Designing an antibody against the ATP synthase epsilon chain

A protein surface built mostly from strands poses a mixed chemical problem. At this site on the ATP synthase epsilon chain of Mycobacterium tuberculosis, oily side chains lie beside charged ones and exposed backbone groups, and a binder must cover them while making up for the water it strips from polar atoms.

The target sequence was: AELNVEIVAVDRNIWSGTAKFLFTRTTVGEIGILPRHIPLVAQLVDDAMVRVEREGEKDLRIAVDGGFLSVTEEGVSILAESAEFESEIDEAAAKQDSESDDPRIAARGRARLRAVGAID

The starting antibody Fv was: VH: QVQLQESGPGLVKPSQTLSLTCSFSGFSSFSILQGFGWIRQPSGKGLEWLAYILWADLTVYNPSLKSRLTISKDTSKNQVSLKITSVTAADTAVYFCARLKLLTADYWGQGTLVTVSS VL: DIQMTQSTSSLSASVGDRVTITCRASQRIGIFLAWYQQKPGKAVKLLIYYASKLHSGVPSRFSGSGSGTDYTLTISSLQQEDFATYFCQQTGRAPFTFGQGTKLEIK

Backbone model:
């Protein structure tokens, strides 16, 4: 079975497709979504990374800022204020941001580092 | 059945604020990927995106109109509103409200003509 | 800003013809393209979203294709009610710009 996935930022469509599994971190814990998962709505943490596992393809890894997750019978949706693919991320800039005294900048830096696999 | 109805002043004088309201009905369920927006079409010209408002009141505006736009939503009244400040003749157009899904206008109202004239 | 170009402003065809309308983006927008139909006195209708997906209630004679910068809308067998202006819109990133439109005239 396949999971329908829609990832949308407020100013940008990010990705639409099918997956085997979606993983992210919500304000109440980590969550993995398989096909036919029960309905829910959750808020993502400020430094969230969304991982989308696909059949026969490299995982998608997406840094998400200000995000919400929704699961319905039709699949899983992410709405974010902004989002970046792993391939769009400058790792050195993300590391600098993660060390910022500003909590918002630091959280964005950590999300981006998680997306490129530099931290867990 | 989704329905959208624009309401506006018809005629506005230059330098005033244009206020538009869209009433919607037939909305059976709400999704975090749904929202509302405004698009305009000056006479004999193409379509111009103005603003979207999404779930949790997340908003995005056309930067070419800069800070003149304000979009808001009142779900208790099933209404979405647009204000445009300091209007000029260039703001004369048919104004459409639309329901959004996946940042795409999947249902449109009939439009309301607004003329900016002395 | 991503500019959307519909190089043909109008075209004429007969009922039953296969018609293709084109749209080009100034930057890669992937699948994030929509097609709309506008008729005088009627609400604008969404035909195609995500470049190729048919919106609910749209006749199957309409189809879309493209995945980079070049997109087409095809009407496989033109009907009299298909007289309209057709717009593309990139839905990938703000500002969500439209093409100038292609007016389809029925002979």
């Amino acid at each position: 079975a396949e999971l329908n996935v829609e990832i949308v930022a407020v100013d940008r469509n990010i990705w639409s497709g099918t997956a085997k599994f979606l993983f992210t971190r919500t304000t109440v814990g980590e969550i993995g979504i398989l096909p036919r998962h029960i309905p829910l709505v959750a808020q993502l943490v400020d430094d969230a990374m969304v991982r989308v596992e696909r059949e026969g393809e490299k995982d998608l890894r997406i840094a998400v800022d200000g995000g919400f997750l929704s699961v319905t019978e039709e699949g899983v949706s992410i709405l974010a204020e902004s989002a970046e693919f792993e391939s769009e991320i400058d790792e050195a800039a993300a590391k600098q941001d993660s060390e910022s005294d500003d909590p918002r900048i630091a959280a964005r830096g950590r999300a981006r580092l998680r997306a490129v696999g530099a931290i867990d | 059945q989704v329905q959208l109805q624009e309401s506006g002043p018809g005629l506005v004088k230059p330098s005033q604020t244009l206020s538009l309201t869209c009433s919607f009905s037939g909305f059976s369920s709400f999704s975090i990927l749904q929202g509302f927006g405004w698009i305009r079409q000056p006479s004999g010209k193409g379509l111009e995106w103005l603003a979207y408002i999404l779930w949790a009141d997340l908003t995005v505006y056309n930067p070419s109109l800069k800070s003149r736009l304000t979009i808001s939503k009142d779900t208790s009244k099933n209404q979405v509103s647009l204000k445009i400040t300091s209007v000029t003749a260039a703001d004369t157009a048919v104004y459409f409200c639309a329901r959004l899904k996946l940042l795409t206008a999947d249902y449109w109202g009939q439009g309301t003509l607004v003329t900016v004239s002395s | 800003d991503i500019q959307m170009t519909q190089s043909t402003s109008s075209l004429s065809a007969s009922v039953g013809d296969r018609v293709t309308i084109t749209c080009r983006a100034s930057q890669r927008i992937g699948i994030f393209l929509a097609w709309y139909q506008q008729k005088p006195g009627k609400a604008v209708k969404l035909l195609i979203y995500y470049a190729s997906k048919l919106h609910s209630g749209v006749p199957s004679r309409f189809s879309g294709s493209g995945s980079g910068t070049d997109y087409t809308l095809t009407i496989s067998s033109l009907q009299q009610e298909d007289f309209a202006t057709y717009f593309c819109q990139q839905t990938g990133r703000a500002p969500f710009t439209f093409g100038q439109g292609t007016k389809l005239e029925i002979k």

Structures and effects on binding were all computed by a predictive model, not measured. Numbering runs sequentially along each chain. Antibody residues are marked heavy or light, and all others belong to the target. Each candidate was made from the parent, the best design up to that point.

The first candidate was heavy I32L/W55H/light F96W. Heavy Ile32 lay across the target strands bearing Phe68 and Leu79, heavy Trp55 rested on Phe68, and light Phe96 met Asp11. Grafting these replacements onto the parent greatly loosened its predicted grip. Heavy Leu32 and light Trp96 kept most of the old contacts, but heavy His55 only grazed Leu79. Losing cover over Phe68 was a plausible cause, though the replacements were not separated here.

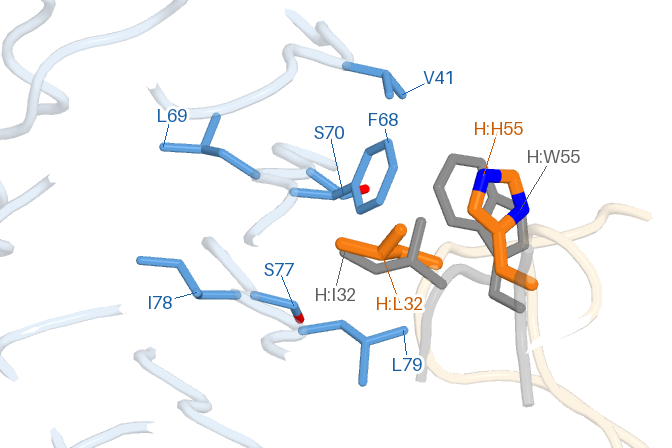
Heavy I32L/W55H near target Phe68, Ser70 and Leu79, with old side chains gray, new ones orange and target residues blue. Only one of the repeated predictions is pictured each time, with dashes for its possible hydrogen bonds; a bond that most other predictions lack is treated as absent in the text.

Heavy W55M/light R93E changed the tryptophan on Phe68 and an arginine lying against the like-charged Arg12. Predicted affinity stood far below the parent's. Heavy Met55 found no lasting contact, and light Glu93 only brushed Asp11 and Arg12. The charge reversal yielded no salt bridge, and flexible methionine apparently could not stand in for the ring.

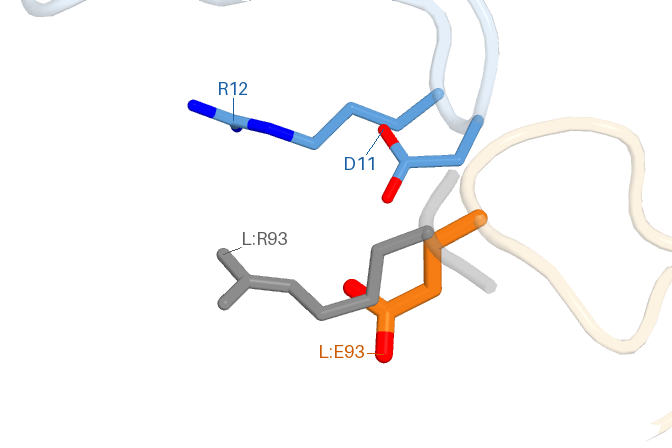
Light R93E beside target Asp11 and Arg12.

Light F32V shrank a side chain that lay against Asn13 and Ile14. This variant was predicted to bind worse. Valine reached only Asn13, while across the interface heavy Ile32 lost Phe68, Ser70 and Ser77. The ring probably helped seat the whole antibody.

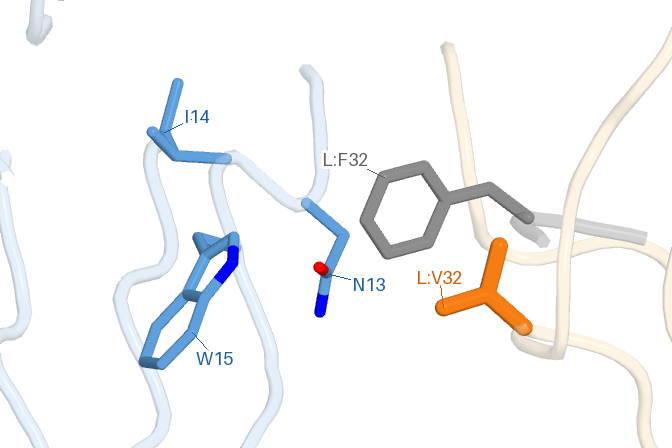
Light F32V with target Asn13, Ile14 and Trp15.

Light F32L/Y50S replaced that same ring and a tyrosine that hydrogen-bonded to Glu6 and touched Ser16. What the pair did was reduce modelled binding. Light Leu32 held only Asn13, light Ser50 scarcely reached Glu6, and the antibody shifted. Leucine, like valine, seemed a poor substitute for a flat aromatic face.

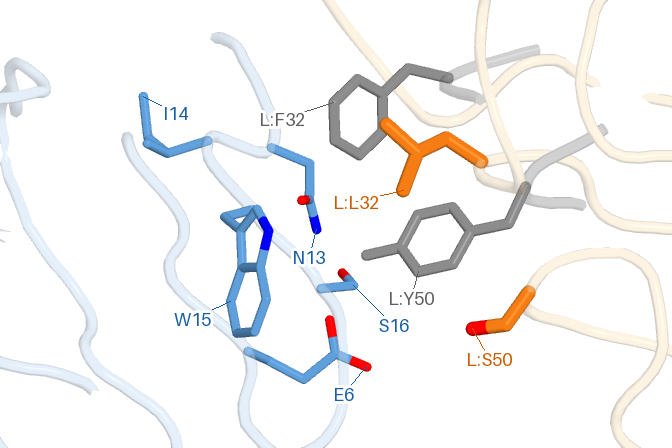
Light F32L/Y50S with target Glu6, Asn13, Ile14 and Ser16.

Next came heavy L33Q/V60I/light A94N. Heavy Leu33 touched Glu6, Val8 and Ser77, heavy Val60 met Val10 and Asp11, and light Ala94 made a backbone hydrogen bond with Asp11. The replacements loosened the predicted grip. That backbone bond survived and heavy Ile60 kept Val10, but the antibody moved, with heavy Gln33 touching Thr72 and hydrogen-bonding to Ser77. The polar contact may not have repaid the lost packing on Val8.

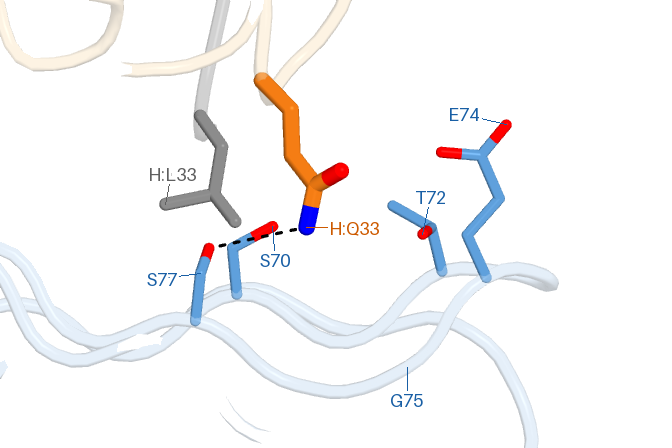
Heavy L33Q near target Ser70, Thr72 and Ser77, with the old binder laid onto the new pose.

Heavy L58R/L102R/L103W replaced leucines that touched, respectively, Val10, Leu79 and Glu81; Glu6 and Asn13; and Val8, Arg12 and Asn13. Computed affinity fell below the parent's. The arginines formed salt bridges with Glu81 and Glu6, and the tryptophan bonded to the Ala9 backbone, yet heavy Trp55 and heavy Ala56 left Phe68. Attractive new bonds apparently came at too high a cost in nonpolar contact.

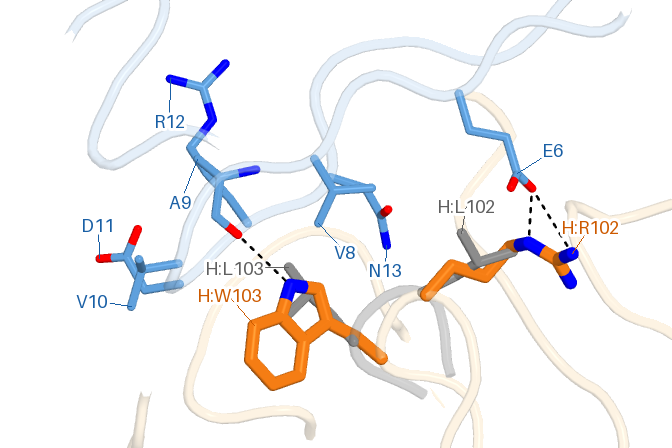
Heavy L102R/L103W with target Glu6, Val8, Ala9 and Val10.

Heavy W55F/V60A trimmed the ring on Phe68 and the valine on Val10 and Asp11. The variant was predicted to bind about as well, and the parent stayed. Heavy Phe55 touched Phe68 and Leu79, while the alanine retained the valine's partners. A smaller hydrophobic ring seemed sufficient.

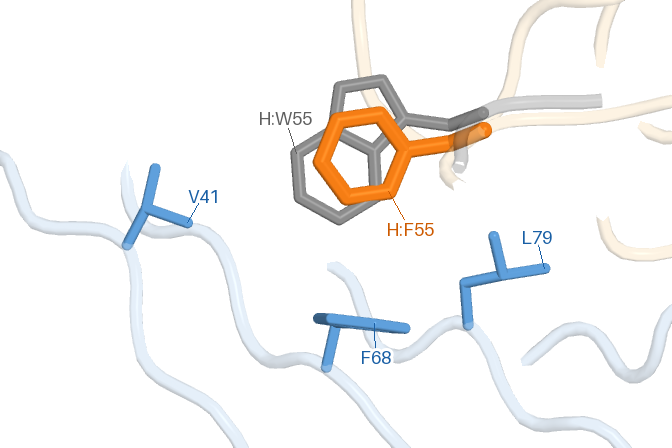
Heavy W55F with target Val41, Phe68 and Leu79.

Heavy L54H/W55H/V60A altered those same positions along with a leucine resting on Val10. The effect was to reduce predicted binding. Heavy His54 turned to Leu79, heavy His55 had no stable partner, and heavy Ala60 kept only Asp11. Polar histidines probably suited this oily patch poorly.

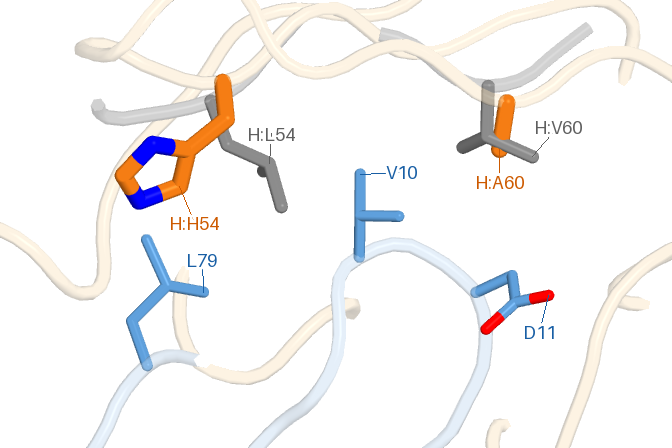
Heavy L54H/V60A with target Val10, Asp11 and Leu79.

In heavy A56N/L58F/light R93K, the outgoing alanine had touched Phe68, the leucine Val10, Leu79 and Glu81, and the arginine Arg12. Grafting these on weakened the modelled grip. Light Lys93 still met Arg12, but heavy Phe58 lacked the Leu79 contact, and both heavy Asn56 and heavy Ile32 were off Phe68. Uncovering that ring again offered a likely explanation.

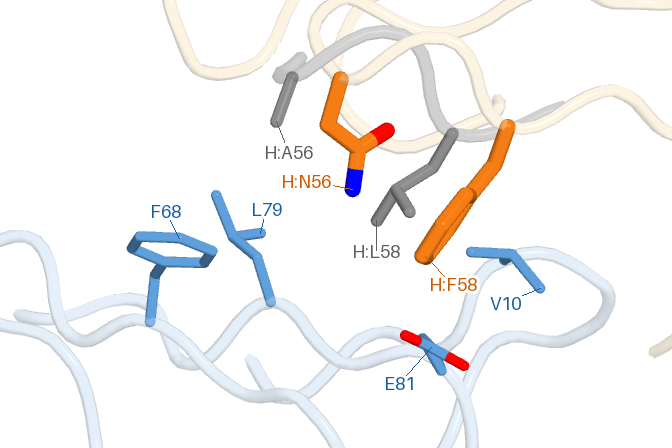
Heavy A56N/L58F with target Val10, Phe68, Leu79 and Glu81.

Heavy I32M/L58H/light F96R changed the isoleucine spanning Phe68 and Leu79, the leucine on Val10, Leu79 and Glu81, and the ring on Asp11. Expected affinity stood below the parent's. The antibody shifted, leaving heavy Met32 on Val41 and Phe68 and heavy His58 on Glu81 alone. Light Arg96 hydrogen-bonded to Asn13 and the backbone of Ala9 and Val10, but perhaps could not offset the lost packing on Val8 and Val10.

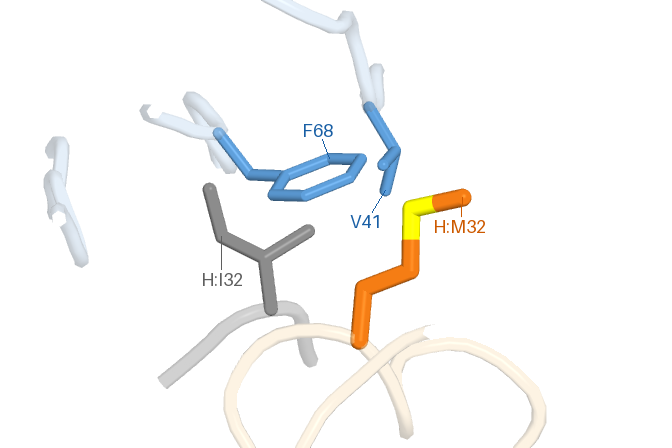
Heavy I32M with target Val41 and Phe68, with the old binder laid onto the new pose.

Heavy V60L/light Y50N/R93H replaced the valine on Val10 and Asp11, the tyrosine bonded to Glu6, and the arginine beside Arg12. This variant was predicted to bind about as well and was not kept. Heavy Leu60 and light His93 preserved the packing, while light Asn50 only skimmed Glu6 and Ser16. Relief of charge repulsion may have balanced the missing hydrogen bond.

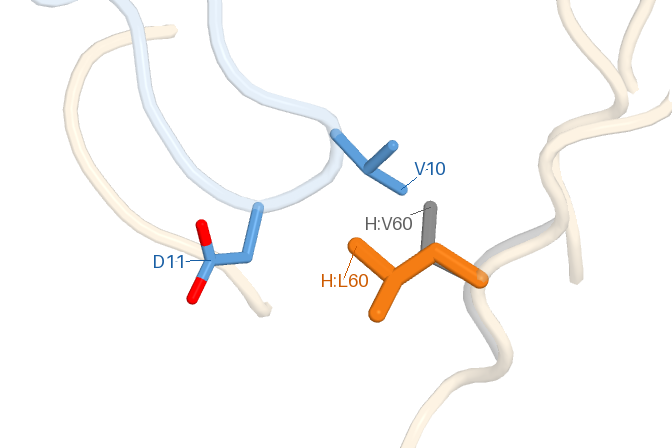
Heavy V60L beside target Val10 and Asp11.

Light G92L added a side chain to a glycine whose backbone hydrogen-bonded to that of Asn13. What it did was reduce predicted binding slightly. The bond persisted and leucine gained no contact of its own, so the contacts left the small loss unexplained.

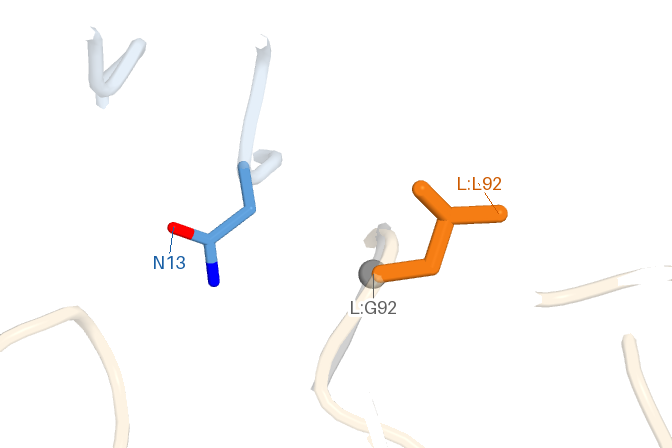
Light G92L beside target Asn13.

Heavy W55H, on its own, replaced the tryptophan resting on Phe68. It greatly loosened the predicted grip. The antibody could not be placed with confidence, so no new contacts could be trusted. Histidine alone was enough to do harm in this parent, and the earlier tolerance of phenylalanine suggested that it was too polar or too small.

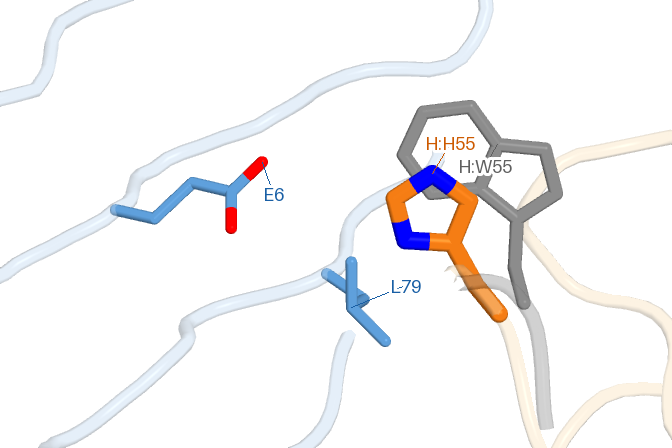
Heavy W55H with target Glu6 and Leu79, with the old binder laid onto the new pose.

Heavy Q34Y/V60A/light F32Y changed a glutamine with no regular target contact, the valine on Val10 and Asp11, and the ring on Asn13 and Ile14. Predicted affinity rose above the parent's, and this candidate became the new parent. Light Tyr32 stayed on Asn13 and hydrogen-bonded to both the backbone and side chain of Ser16. Heavy Tyr34 found no partner, heavy Ala60 grazed Val10, and heavy Lys101 gained a salt bridge with Glu74. Adding a hydroxyl while keeping the light-chain ring was a plausible benefit, though no variant isolated it.

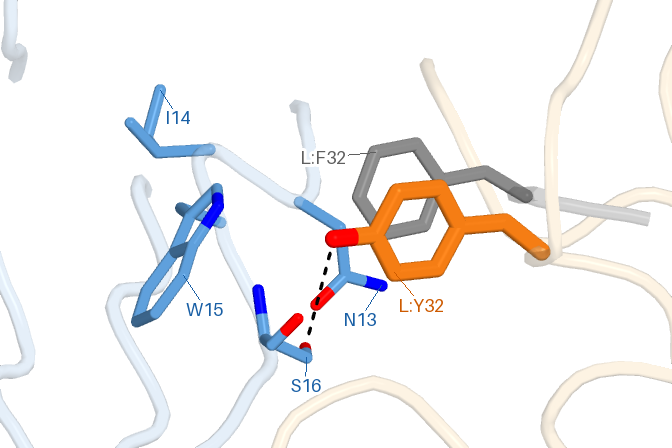
Light F32Y with target Asn13, Ile14, Trp15 and Ser16.

Light G92D replaced the glycine paired with the Asn13 backbone. The variant was expected to bind about as well, so the parent was unchanged. Aspartate made the same bond, presumably because a backbone interaction asks little of the side chain.

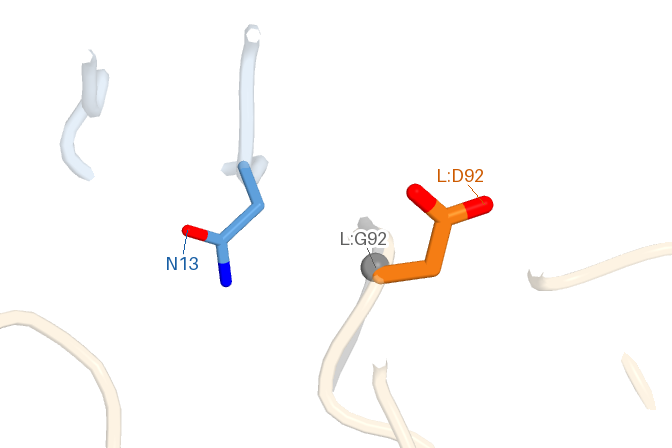
Light G92D beside target Asn13.

Heavy L54F enlarged a leucine that, in this parent, touched Val10 and Leu79. It boosted computed binding slightly and was carried forward. Phenylalanine kept both partners and may have covered them more fully. Nearby, heavy Leu58 gained Ala80, while heavy Trp55 slipped off Phe68.

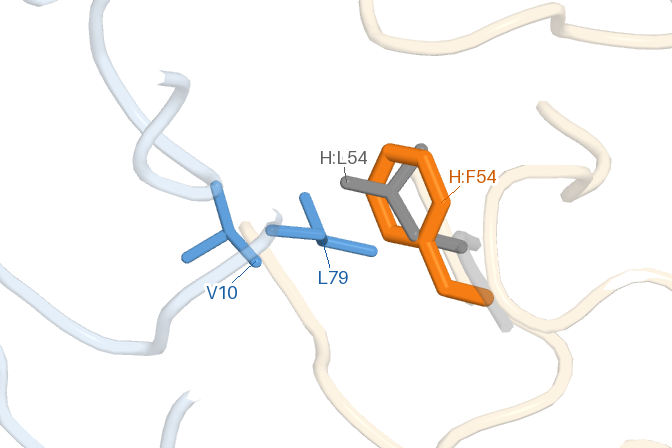
Heavy L54F with target Val10 and Leu79.

Heavy W55I/light G92D replaced the now disengaged tryptophan and the glycine bonded to Asn13. Grafting them on left the predicted grip about the same, and the parent stayed. Heavy Ile55 reached Phe68 and the backbone bond held, but heavy Leu58 lost Leu79 and Ala80. Gains and losses may have cancelled.

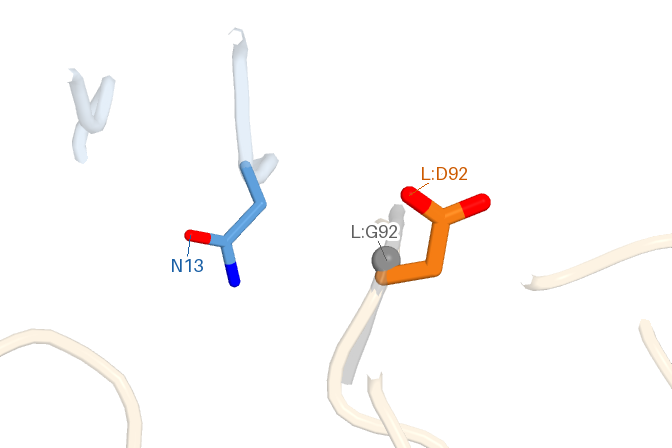
Light G92D, from the heavy W55I/light G92D candidate, beside target Asn13.

Heavy W55I/K101R/light G92D repeated that pair and also replaced a lysine that by now only brushed Glu74. Modelled affinity stood slightly above the parent's, and all three replacements were kept. Heavy Arg101 formed a salt bridge with Glu6, while the other two behaved as before. Since the pair alone had been neutral, the arginine probably supplied the gain.

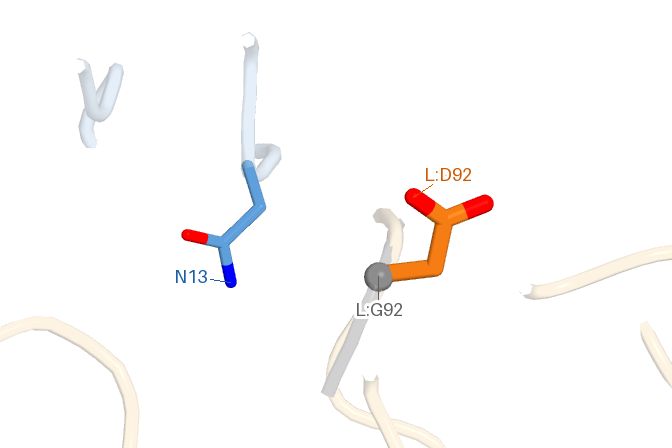
Light G92D, from the heavy W55I/K101R/light G92D candidate, beside target Asn13.

Heavy F30D/L100A changed two residues with no sustained target contact. The variant was predicted to bind slightly better and became the parent. Neither new residue engaged the target, and heavy Leu58 lost Leu79, so the contacts did not explain the improvement.

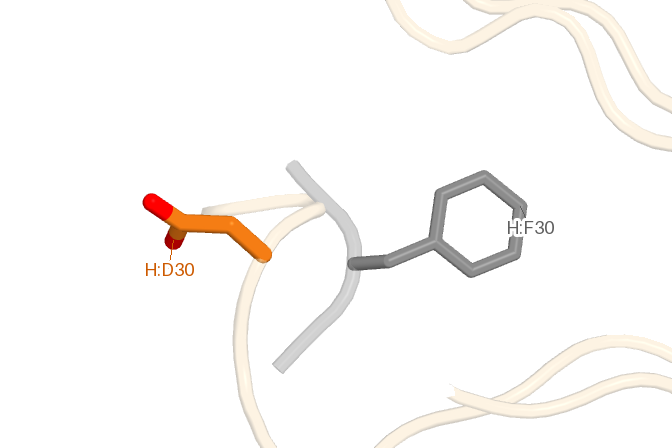
Heavy F30D, with no target residue close enough to be drawn.

That candidate was the best overall, with a confidently modelled interface and predicted binding far better than at the start. It carried heavy F30D/Q34Y/L54F/W55I/V60A/L100A/K101R and light F32Y/G92D.

Its sequence was: VH: QVQLQESGPGLVKPSQTLSLTCSFSGFSSDSILYGFGWIRQPSGKGLEWLAYIFIADLTAYNPSLKSRLTISKDTSKNQVSLKITSVTAADTAVYFCARARLLTADYWGQGTLVTVSS VL: DIQMTQSTSSLSASVGDRVTITCRASQRIGIYLAWYQQKPGKAVKLLIYYASKLHSGVPSRFSGSGSGTDYTLTISSLQQEDFATYFCQQTDRAPFTFGQGTKLEIK

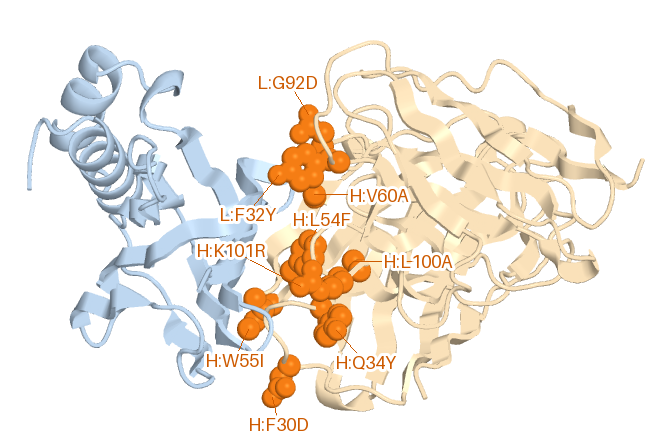
The whole final complex, with the target pale blue, the binder pale orange and the side chains that differ from the start as orange spheres.

The predictions favored hydrophobic cover over the target's Val8, Val10, Phe68 and Leu79. Heavy Ile32, Ile55 and Ala56 supplied it around target Phe68, while heavy Phe54, Leu58, Leu102 and Leu103 covered the rest. Heavy position 55 accepted tryptophan, phenylalanine or, in a later parent, isoleucine, and heavy position 60 could be as small as alanine.

On the polar part of the site, they favored an aromatic ring at light position 32, with tyrosine reaching Ser16 in the best design, and an arginine at heavy position 101 pairing with Glu6. Light Tyr50 also bonded to Glu6, though it appeared less essential. Light positions 91, 92 and 94 held Asn13 and Asp11 through backbone hydrogen bonds, where bulkier side chains showed no advantage.

The predictions argued against histidine at heavy position 55 and against losing the ring at light position 32. Combinations that put methionine at heavy positions 32 or 55, or polar residues at heavy positions 33, 54, 56 or 58, also fared poorly. New hydrogen bonds and salt bridges tended to be favored only when the hydrophobic cover stayed largely in place.